The surface covered by this nanobody belongs to a bacterial HTH arsR-type domain-containing protein. It takes in helix, loop and strand, with acidic side chains lying beside aromatic ones.

The target sequence: MSLVSDDQLERAASIFRAAGDVSRLKLLHRLSDGEWCVTELAEAAGVGLSTVSQQLRLLRAERIVARRRAGKHIFYSLADAHVSDLIHSAIEHAAEPHSHDRHDDTDGA

The starting nanobody: DVQLQESGGGLVQAGGSLRLSCAASGSVSDFVSMGWWRQAPGKEREFVARIIGAKTPQLADSVKGRFTISIDSAENTLALQMNRLKPEDTAVYYCFAALDRIYWGQGTQVTVSS

This is the structural model for those sequences.
């Protein structure tokens, strides 16, 4: 596909910046298991409700998370399968073994 | 003010079963969710299972196929049936209920010996 514009790349970069934080990645990892309410997310992250709400607002503005109302309660989830795959791939890649001996010196691996 | 009380913990051999119960002072059907977290010595708390809106169960991958979560409306309790227990399931299990905040029980010890 040769139709990737600078605007698309800038939007992708914005998504990575929004997700590129350990606190927000903890939320996104939790959300990969389904829908969660803000009180559950705050408890899991060990932070206050206002902090999690601010993080969710930022992630929602970037369309990384979605919000759904069920009765008087609000649930958050990852926005779609593309986001879910992105988060999953990043976390799995981070857990992969070090490139064993491709370095002959500088990285000290 | 919601009060939660766990029961059913204990010592069991690997491969065995235990059933945890959580009695709630409010109606179990009124919570956003109820469930269980656990904490092993020297480790962070981890999600085990929850039931959403008194209807939809969700279990952590590490316990799927071995644990079952349910609500007993007649007893107004949450239950966690734990089968094929492993030593790594050893932890204090905390019942929770989510509403305007998370309400926690005091915890019940589950010890699985090899």
């Amino acid at each position: 596909m040769s139709l990737v514009s600078d605007d698309q790349l800038e939007r992708a970069a914005s998504i990575f910046r929004a997700a590129g934080d350990v606190s927000r990645l903890k939320l996104l990892h939790r959300l990969s298991d389904g829908e969660w309410c803000v009180t559950e997310l705050a408890e899991a992250a060990g932070v206050g409700l206002s902090t999690v709400s601010q993080q969710l607002r930022l992630l929602r503005a970037e369309r990384i998370v979605a919000r759904r109302r069920a009765g008087k309660h609000i649930f958050y989830s990852l926005a779609d399968a593309h986001v879910s795959d992105l988060i999953h791939s990043a976390i799995e890649h981070a857990a992969e073994p070090h490139s064993h001996d491709r370095h002959d010196d500088t990285d000290g691996a | 003010d919601v009060q939660l009380q766990e029961s059913g913990g204990g010592l069991v051999q690997a491969g065995g079963s235990l059933r945890l119960s959580c009695a709630a002072s409010g109606s179990v059907s009124d919570f956003v969710s109820m469930g269980w977290w656990r904490q092993a010595p020297g480790k962070e708390r981890e999600f085990v299972a929850r039931i959403i809106g008194a209807k939809t169960p969700q279990l952590a991958d590490s316990v799927k196929g071995r644990f079952t979560i349910s609500i007993d409306s007649a007893e107004n309790t949450l239950a966690l049936q734990m089968n094929r227990l492993k030593p790594e399931d050893t932890a204090v299990y905390y019942c929770f209920a989510a509403l305007d905040r998370i309400y926690w029980g005091q915890g019940t010890q589950v010890t699985v010996s090899s």

All structures and binding effects described here come from computation, and none has been checked by experiment. Residues are numbered sequentially along each chain, not by an antibody scheme. Each variant makes one swap in the nanobody and is compared with the parent sequence, the best design up to that point.

## S33K in CDR1

Does a positive charge suit the nanobody's position 33, as in S33K? The swap is expected to hurt. Serine hydrogen-bonds to target E40, whereas the lysine variant cannot be placed reliably on the target. Opposite charges attract, but a long side chain may lack room here.

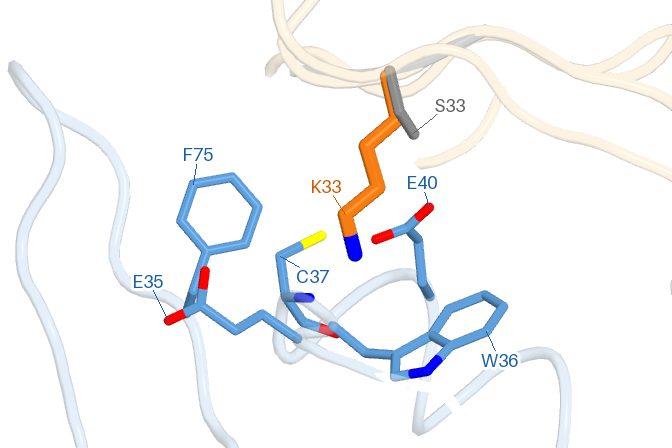
S33K laid onto the parent's pose near target C37, E40 and F75, with the old side chain gray, the new one orange and target residues blue. The close-ups each come from a single predicted structure, whose polar contacts are dashed; some don't hold up in repeat predictions, and the text doesn't count them.

## R50Y in CDR2

What happens when R50Y puts an aromatic ring in CDR2? The calculation disfavors it. Arginine forms a salt bridge with target E40, hydrogen-bonds to the E35 backbone and rests against W36 and E40. Tyrosine leaves the binding mode uncertain, plausibly because a neutral ring cannot replace the salt bridge.

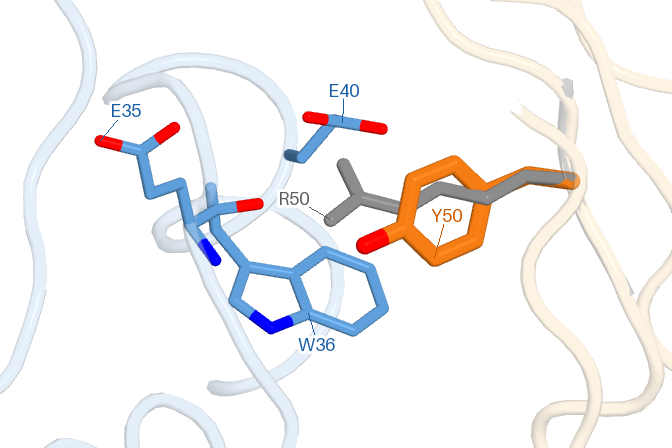
R50Y overlaid on the parent's pose, with target E35, W36 and E40.

## R50K in CDR2

How does lysine compare, in R50K? It is superior by the score and enters the parent sequence. K50 keeps all of arginine's contacts, while nanobody Q58 gains packing against target G34 and a hydrogen bond to the E35 backbone. The slimmer charged tip may let CDR2 settle closer to this loop.

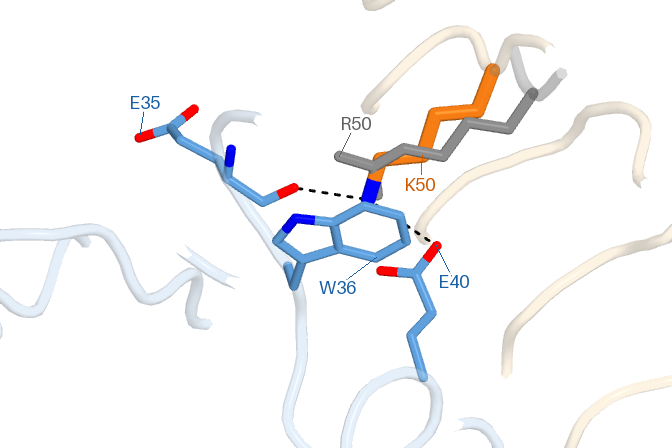
R50K beside target E35, W36 and E40.

## Q58H in CDR2

Can histidine stand in for glutamine, through Q58H? This variant is inferior by the score. Glutamine bonds to the backbone of both target D33 and E35 and touches G34. Histidine bonds to and packs against D33 alone, suggesting that its stiffer ring cannot span the loop as the flexible amide does.

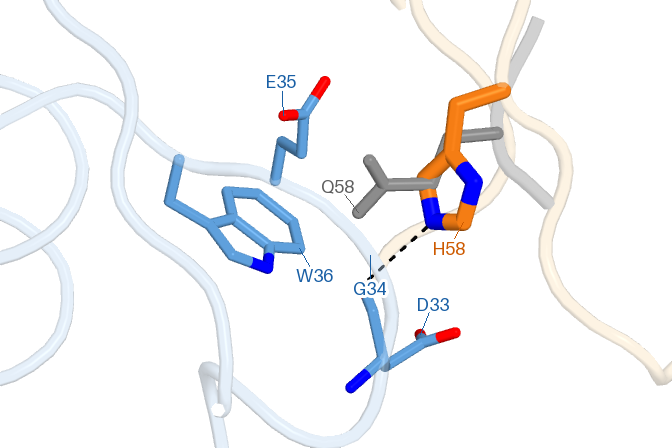
Q58H next to target D33, G34, E35 and W36.

## K50L in CDR2

Is a hydrophobic side chain a match for target W36, as in K50L? The swap is expected to hurt badly. No dependable pose emerges. Leucine could in principle lie against tryptophan, but it can supply neither lysine's salt bridge to target E40 nor its hydrogen bond to the E35 backbone.

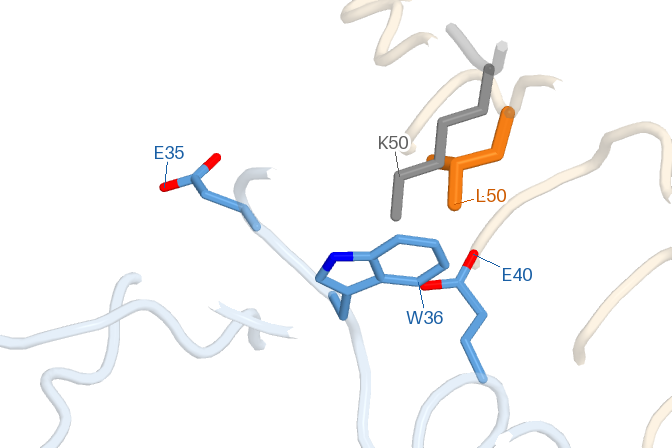
K50L with target E35, W36 and E40.

## S33T in CDR1

What does the extra methyl group of S33T do? The score is essentially level, so serine stays. Threonine preserves the hydrogen bond to target E40 and also packs against it, while nanobody A98 loses its contact with that glutamate. One packing contact seems simply to replace another.

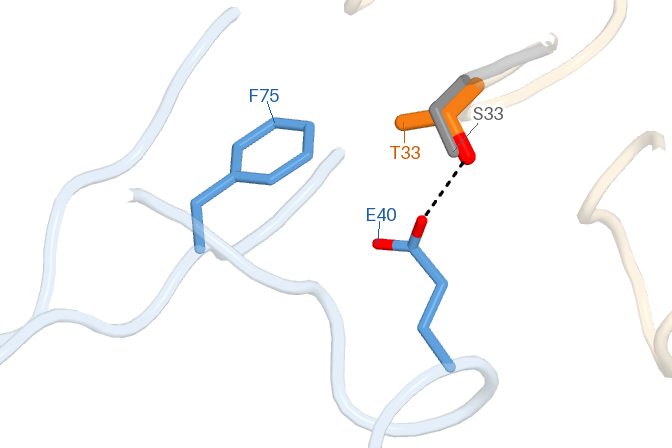
S33T near target E40 and F75.

## G53M in CDR2

What follows when G53M adds a side chain where there was none? The calculation favors it, and M53 joins K50 in the parent sequence. Glycine has no consistent contact with the target, whereas methionine reaches the strand residues H73 and F75. Its flexible, nonpolar chain probably fits well over these rings. Framework F47 also gains contact with target D33.

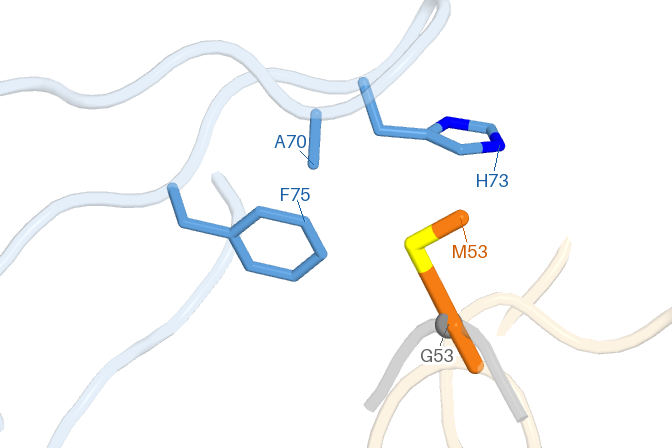
G53M beside target A70, H73 and F75.

## S33R in CDR1

Could arginine pair with target E40, through S33R? The calculation strongly disfavors this variant. The defined pose, with its serine hydrogen bond to E40, gives way to an uncertain one. Taken with the lysine and threonine results, this suggests a site suited to a small hydroxyl side chain.

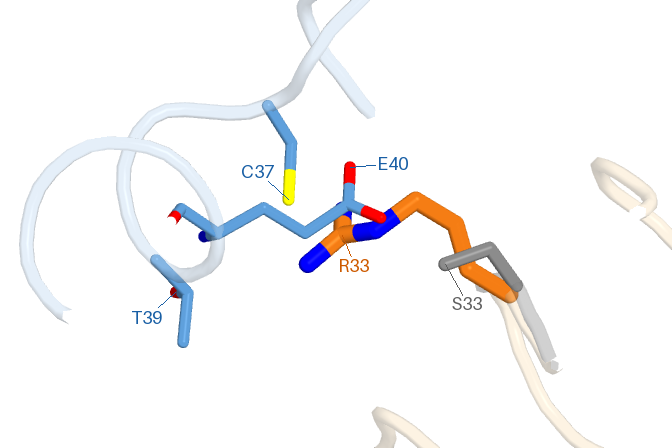
S33R overlaid on the parent's pose, with target C37, T39 and E40.

## Q58H alongside M53

How does Q58H fare now that the parent carries M53? It is far inferior by the score. Glutamine bonds to the target backbone at D33 and E35 and packs against D33 and G34, but histidine only grazes E35. Nanobody F47 loses its D33 contact too, so the hold on this loop appears to loosen.

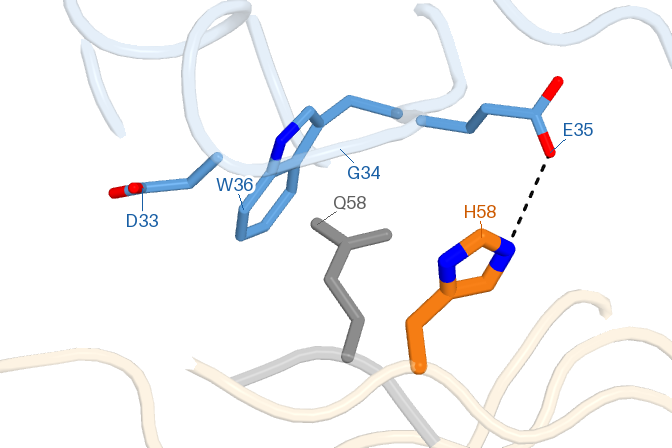
Q58H near target D33, G34, E35 and W36.

## K50Y in CDR2

Does tyrosine suit position 50 in this background, as K50Y? It is expected to hurt a great deal. Lysine links target E35, W36 and E40, and with tyrosine the model again finds no convincing arrangement. The added packing at M53 apparently cannot compensate for the missing charge.

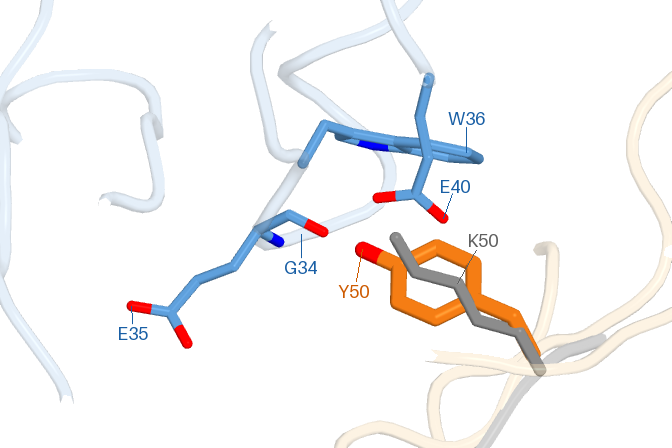
K50Y laid onto the parent's pose, with target G34, E35, W36 and E40.

## I102F in CDR3

What comes of enlarging a CDR3 side chain with I102F? The swap is expected to help and is carried forward. Phenylalanine lies against the same target helix residues as isoleucine: T39, E40 and E43. The gains appear elsewhere, as nanobody K50 packs against E40 and the backbone of nanobody L99 hydrogen-bonds to T39. A subtle shift in seating may be responsible.

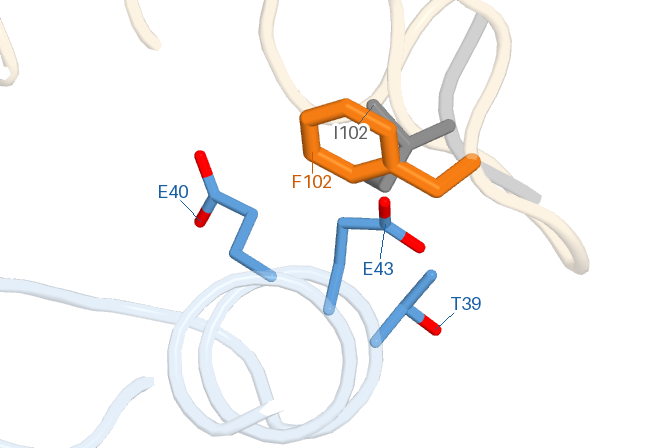
I102F against target T39, E40 and E43.

## M53N in CDR2

Would a shorter, polar residue serve at position 53, as in M53N? The calculation disfavors the change. Methionine's packing on target H73 and F75 dwindles to glancing contact with those residues and A70, and nanobody W37 loses touch with target W36. Asparagine probably lacks the reach and nonpolar surface to cover this patch.

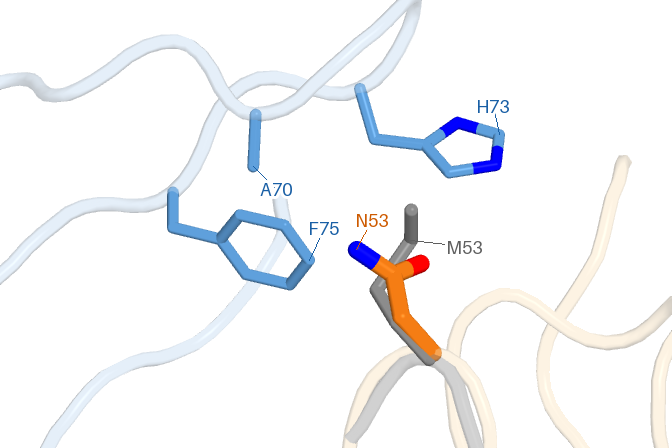
M53N near target A70, H73 and F75.

## F102V in CDR3

What if F102V trades the ring for a small branched chain? The calculation has no real preference, and F102 remains. Valine keeps target T39 and E43 but loses E40. Nanobody K50 also stops packing on E40, while M53 picks up target A70. A ring thus seems optional, and these contacts do not explain why valine matches phenylalanine when isoleucine falls short.

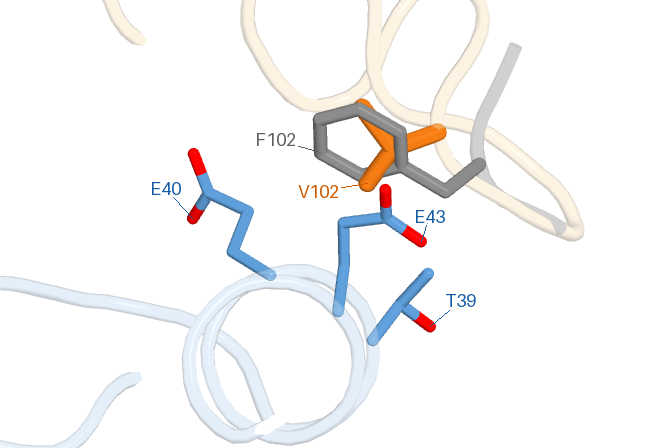
F102V beside target T39, E40 and E43.

## K50L alongside M53 and F102

How does K50L behave with M53 and F102 in place? Once more it is far inferior by the score. The nanobody has no settled position when leucine replaces the lysine that joins target E35, W36 and E40. Nonpolar contacts elsewhere seem unable to stand in for its salt bridge and hydrogen bond.

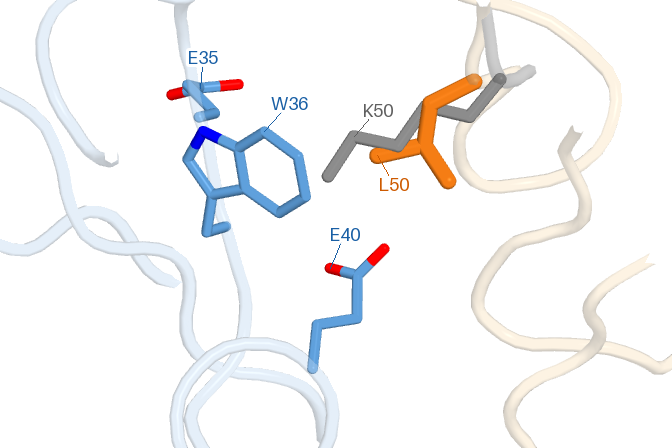
K50L overlaid on the parent's pose, with target E35, W36 and E40.

## V32N in CDR1

Is there a place for a polar amide at position 32, through V32N? The calculation favors this swap, and N32 becomes part of the parent sequence. Valine packs against target C37, H73 and F75. Asparagine keeps C37 and F75 and hydrogen-bonds to H73, a likely source of the gain. Nanobody M53 adds contact with target A70 and F96 with E40, though nanobody W37 loses target W36.

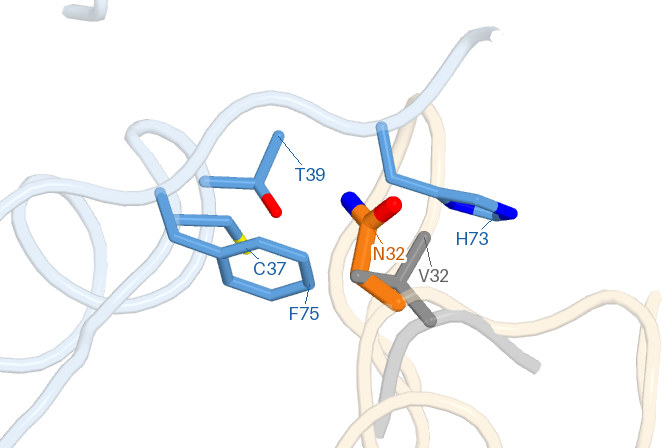
V32N among target C37, T39, H73 and F75.

## L99F in CDR3

What difference does a larger side chain make in L99F? It is expected neither to help nor to hurt appreciably, so leucine is retained. L99 bonds to target T39 through its backbone, while F99 only brushes that residue. The contacts do not explain why losing this bond costs so little.

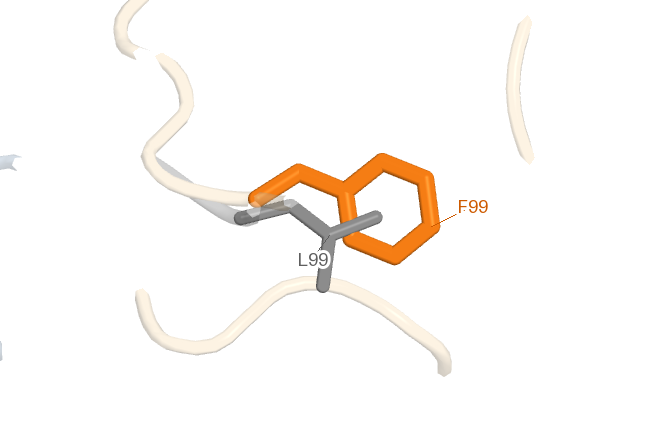
L99F, with no target residue close enough to be drawn.

## F102R in CDR3

Can F102R make use of the nearby target glutamates? This variant is strongly disfavored by the calculation. Phenylalanine lies against E40 and E43, but arginine touches only E43 and forms no salt bridge. Nanobody W37 loses target A44, F96 loses E40, and W104 loses its hydrogen bond to E43. A long, charged chain seems to disturb the packing along this helix.

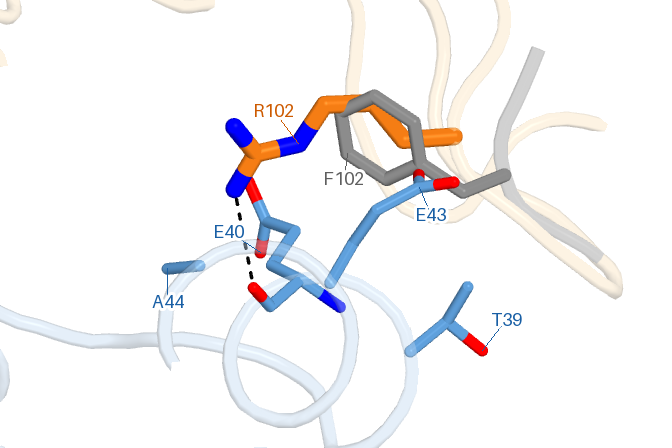
F102R near target T39, E40, E43 and A44.

## K50V in CDR2

How does a compact side chain do at position 50, in K50V? It is expected to hurt severely. No trustworthy pose is found. Valine is short and uncharged, so it probably cannot replace lysine's links to target E40 and the E35 backbone.

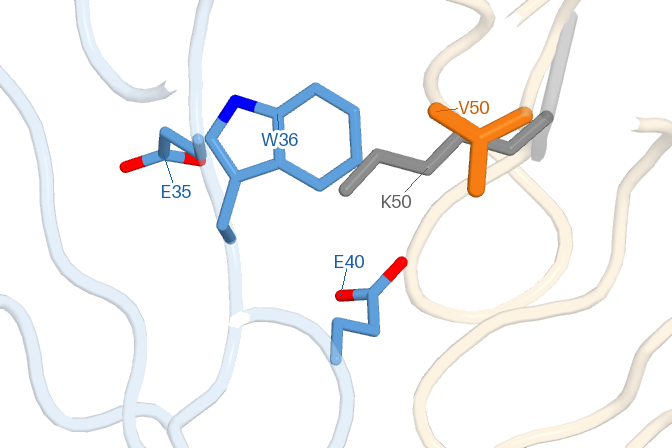
K50V laid onto the parent's pose, with target E35, W36 and E40.

## What the target asks of a binder

The best design overall combines V32N, R50K, G53M and I102F. It is far superior to the start by the score, and its interface is predicted with confidence.

Its sequence: DVQLQESGGGLVQAGGSLRLSCAASGSVSDFNSMGWWRQAPGKEREFVAKIIMAKTPQLADSVKGRFTISIDSAENTLALQMNRLKPEDTAVYYCFAALDRFYWGQGTQVTVSS

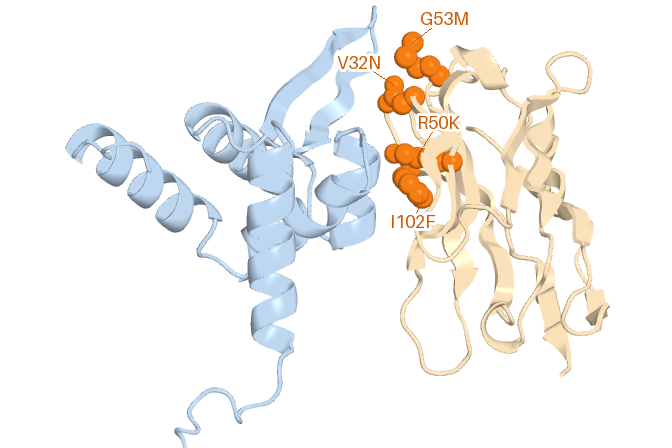
The whole final complex, with the target pale blue, the nanobody pale orange and side chains that differ from the start as orange spheres.

The predictions favor an interface organized around target E40. Nanobody position 50 needs a positive side chain, preferably lysine, that pairs with E40, rests on W36 and bonds to the E35 backbone. Position 33 meets the same glutamate with the small hydroxyl of serine or threonine.

On the target's strand patch, the models prefer methionine at nanobody position 53 to cover A70, H73 and F75, and asparagine at 32 to hydrogen-bond to H73. Glutamine at 58 holds the backbone of target D33 and E35. Against the helix bearing E40 and E43, position 102 suits a nonpolar residue, with phenylalanine and valine about equal. Nanobody W37, F47, I52 and W104 add packing, although no swap tests them.

The predictions argue against tyrosine, leucine or valine at 50, histidine at 58, and glycine or asparagine at 53. They also warn against adding positive charge merely because the target is acidic: lysine or arginine at 33 and arginine at 102 are all expected to hurt.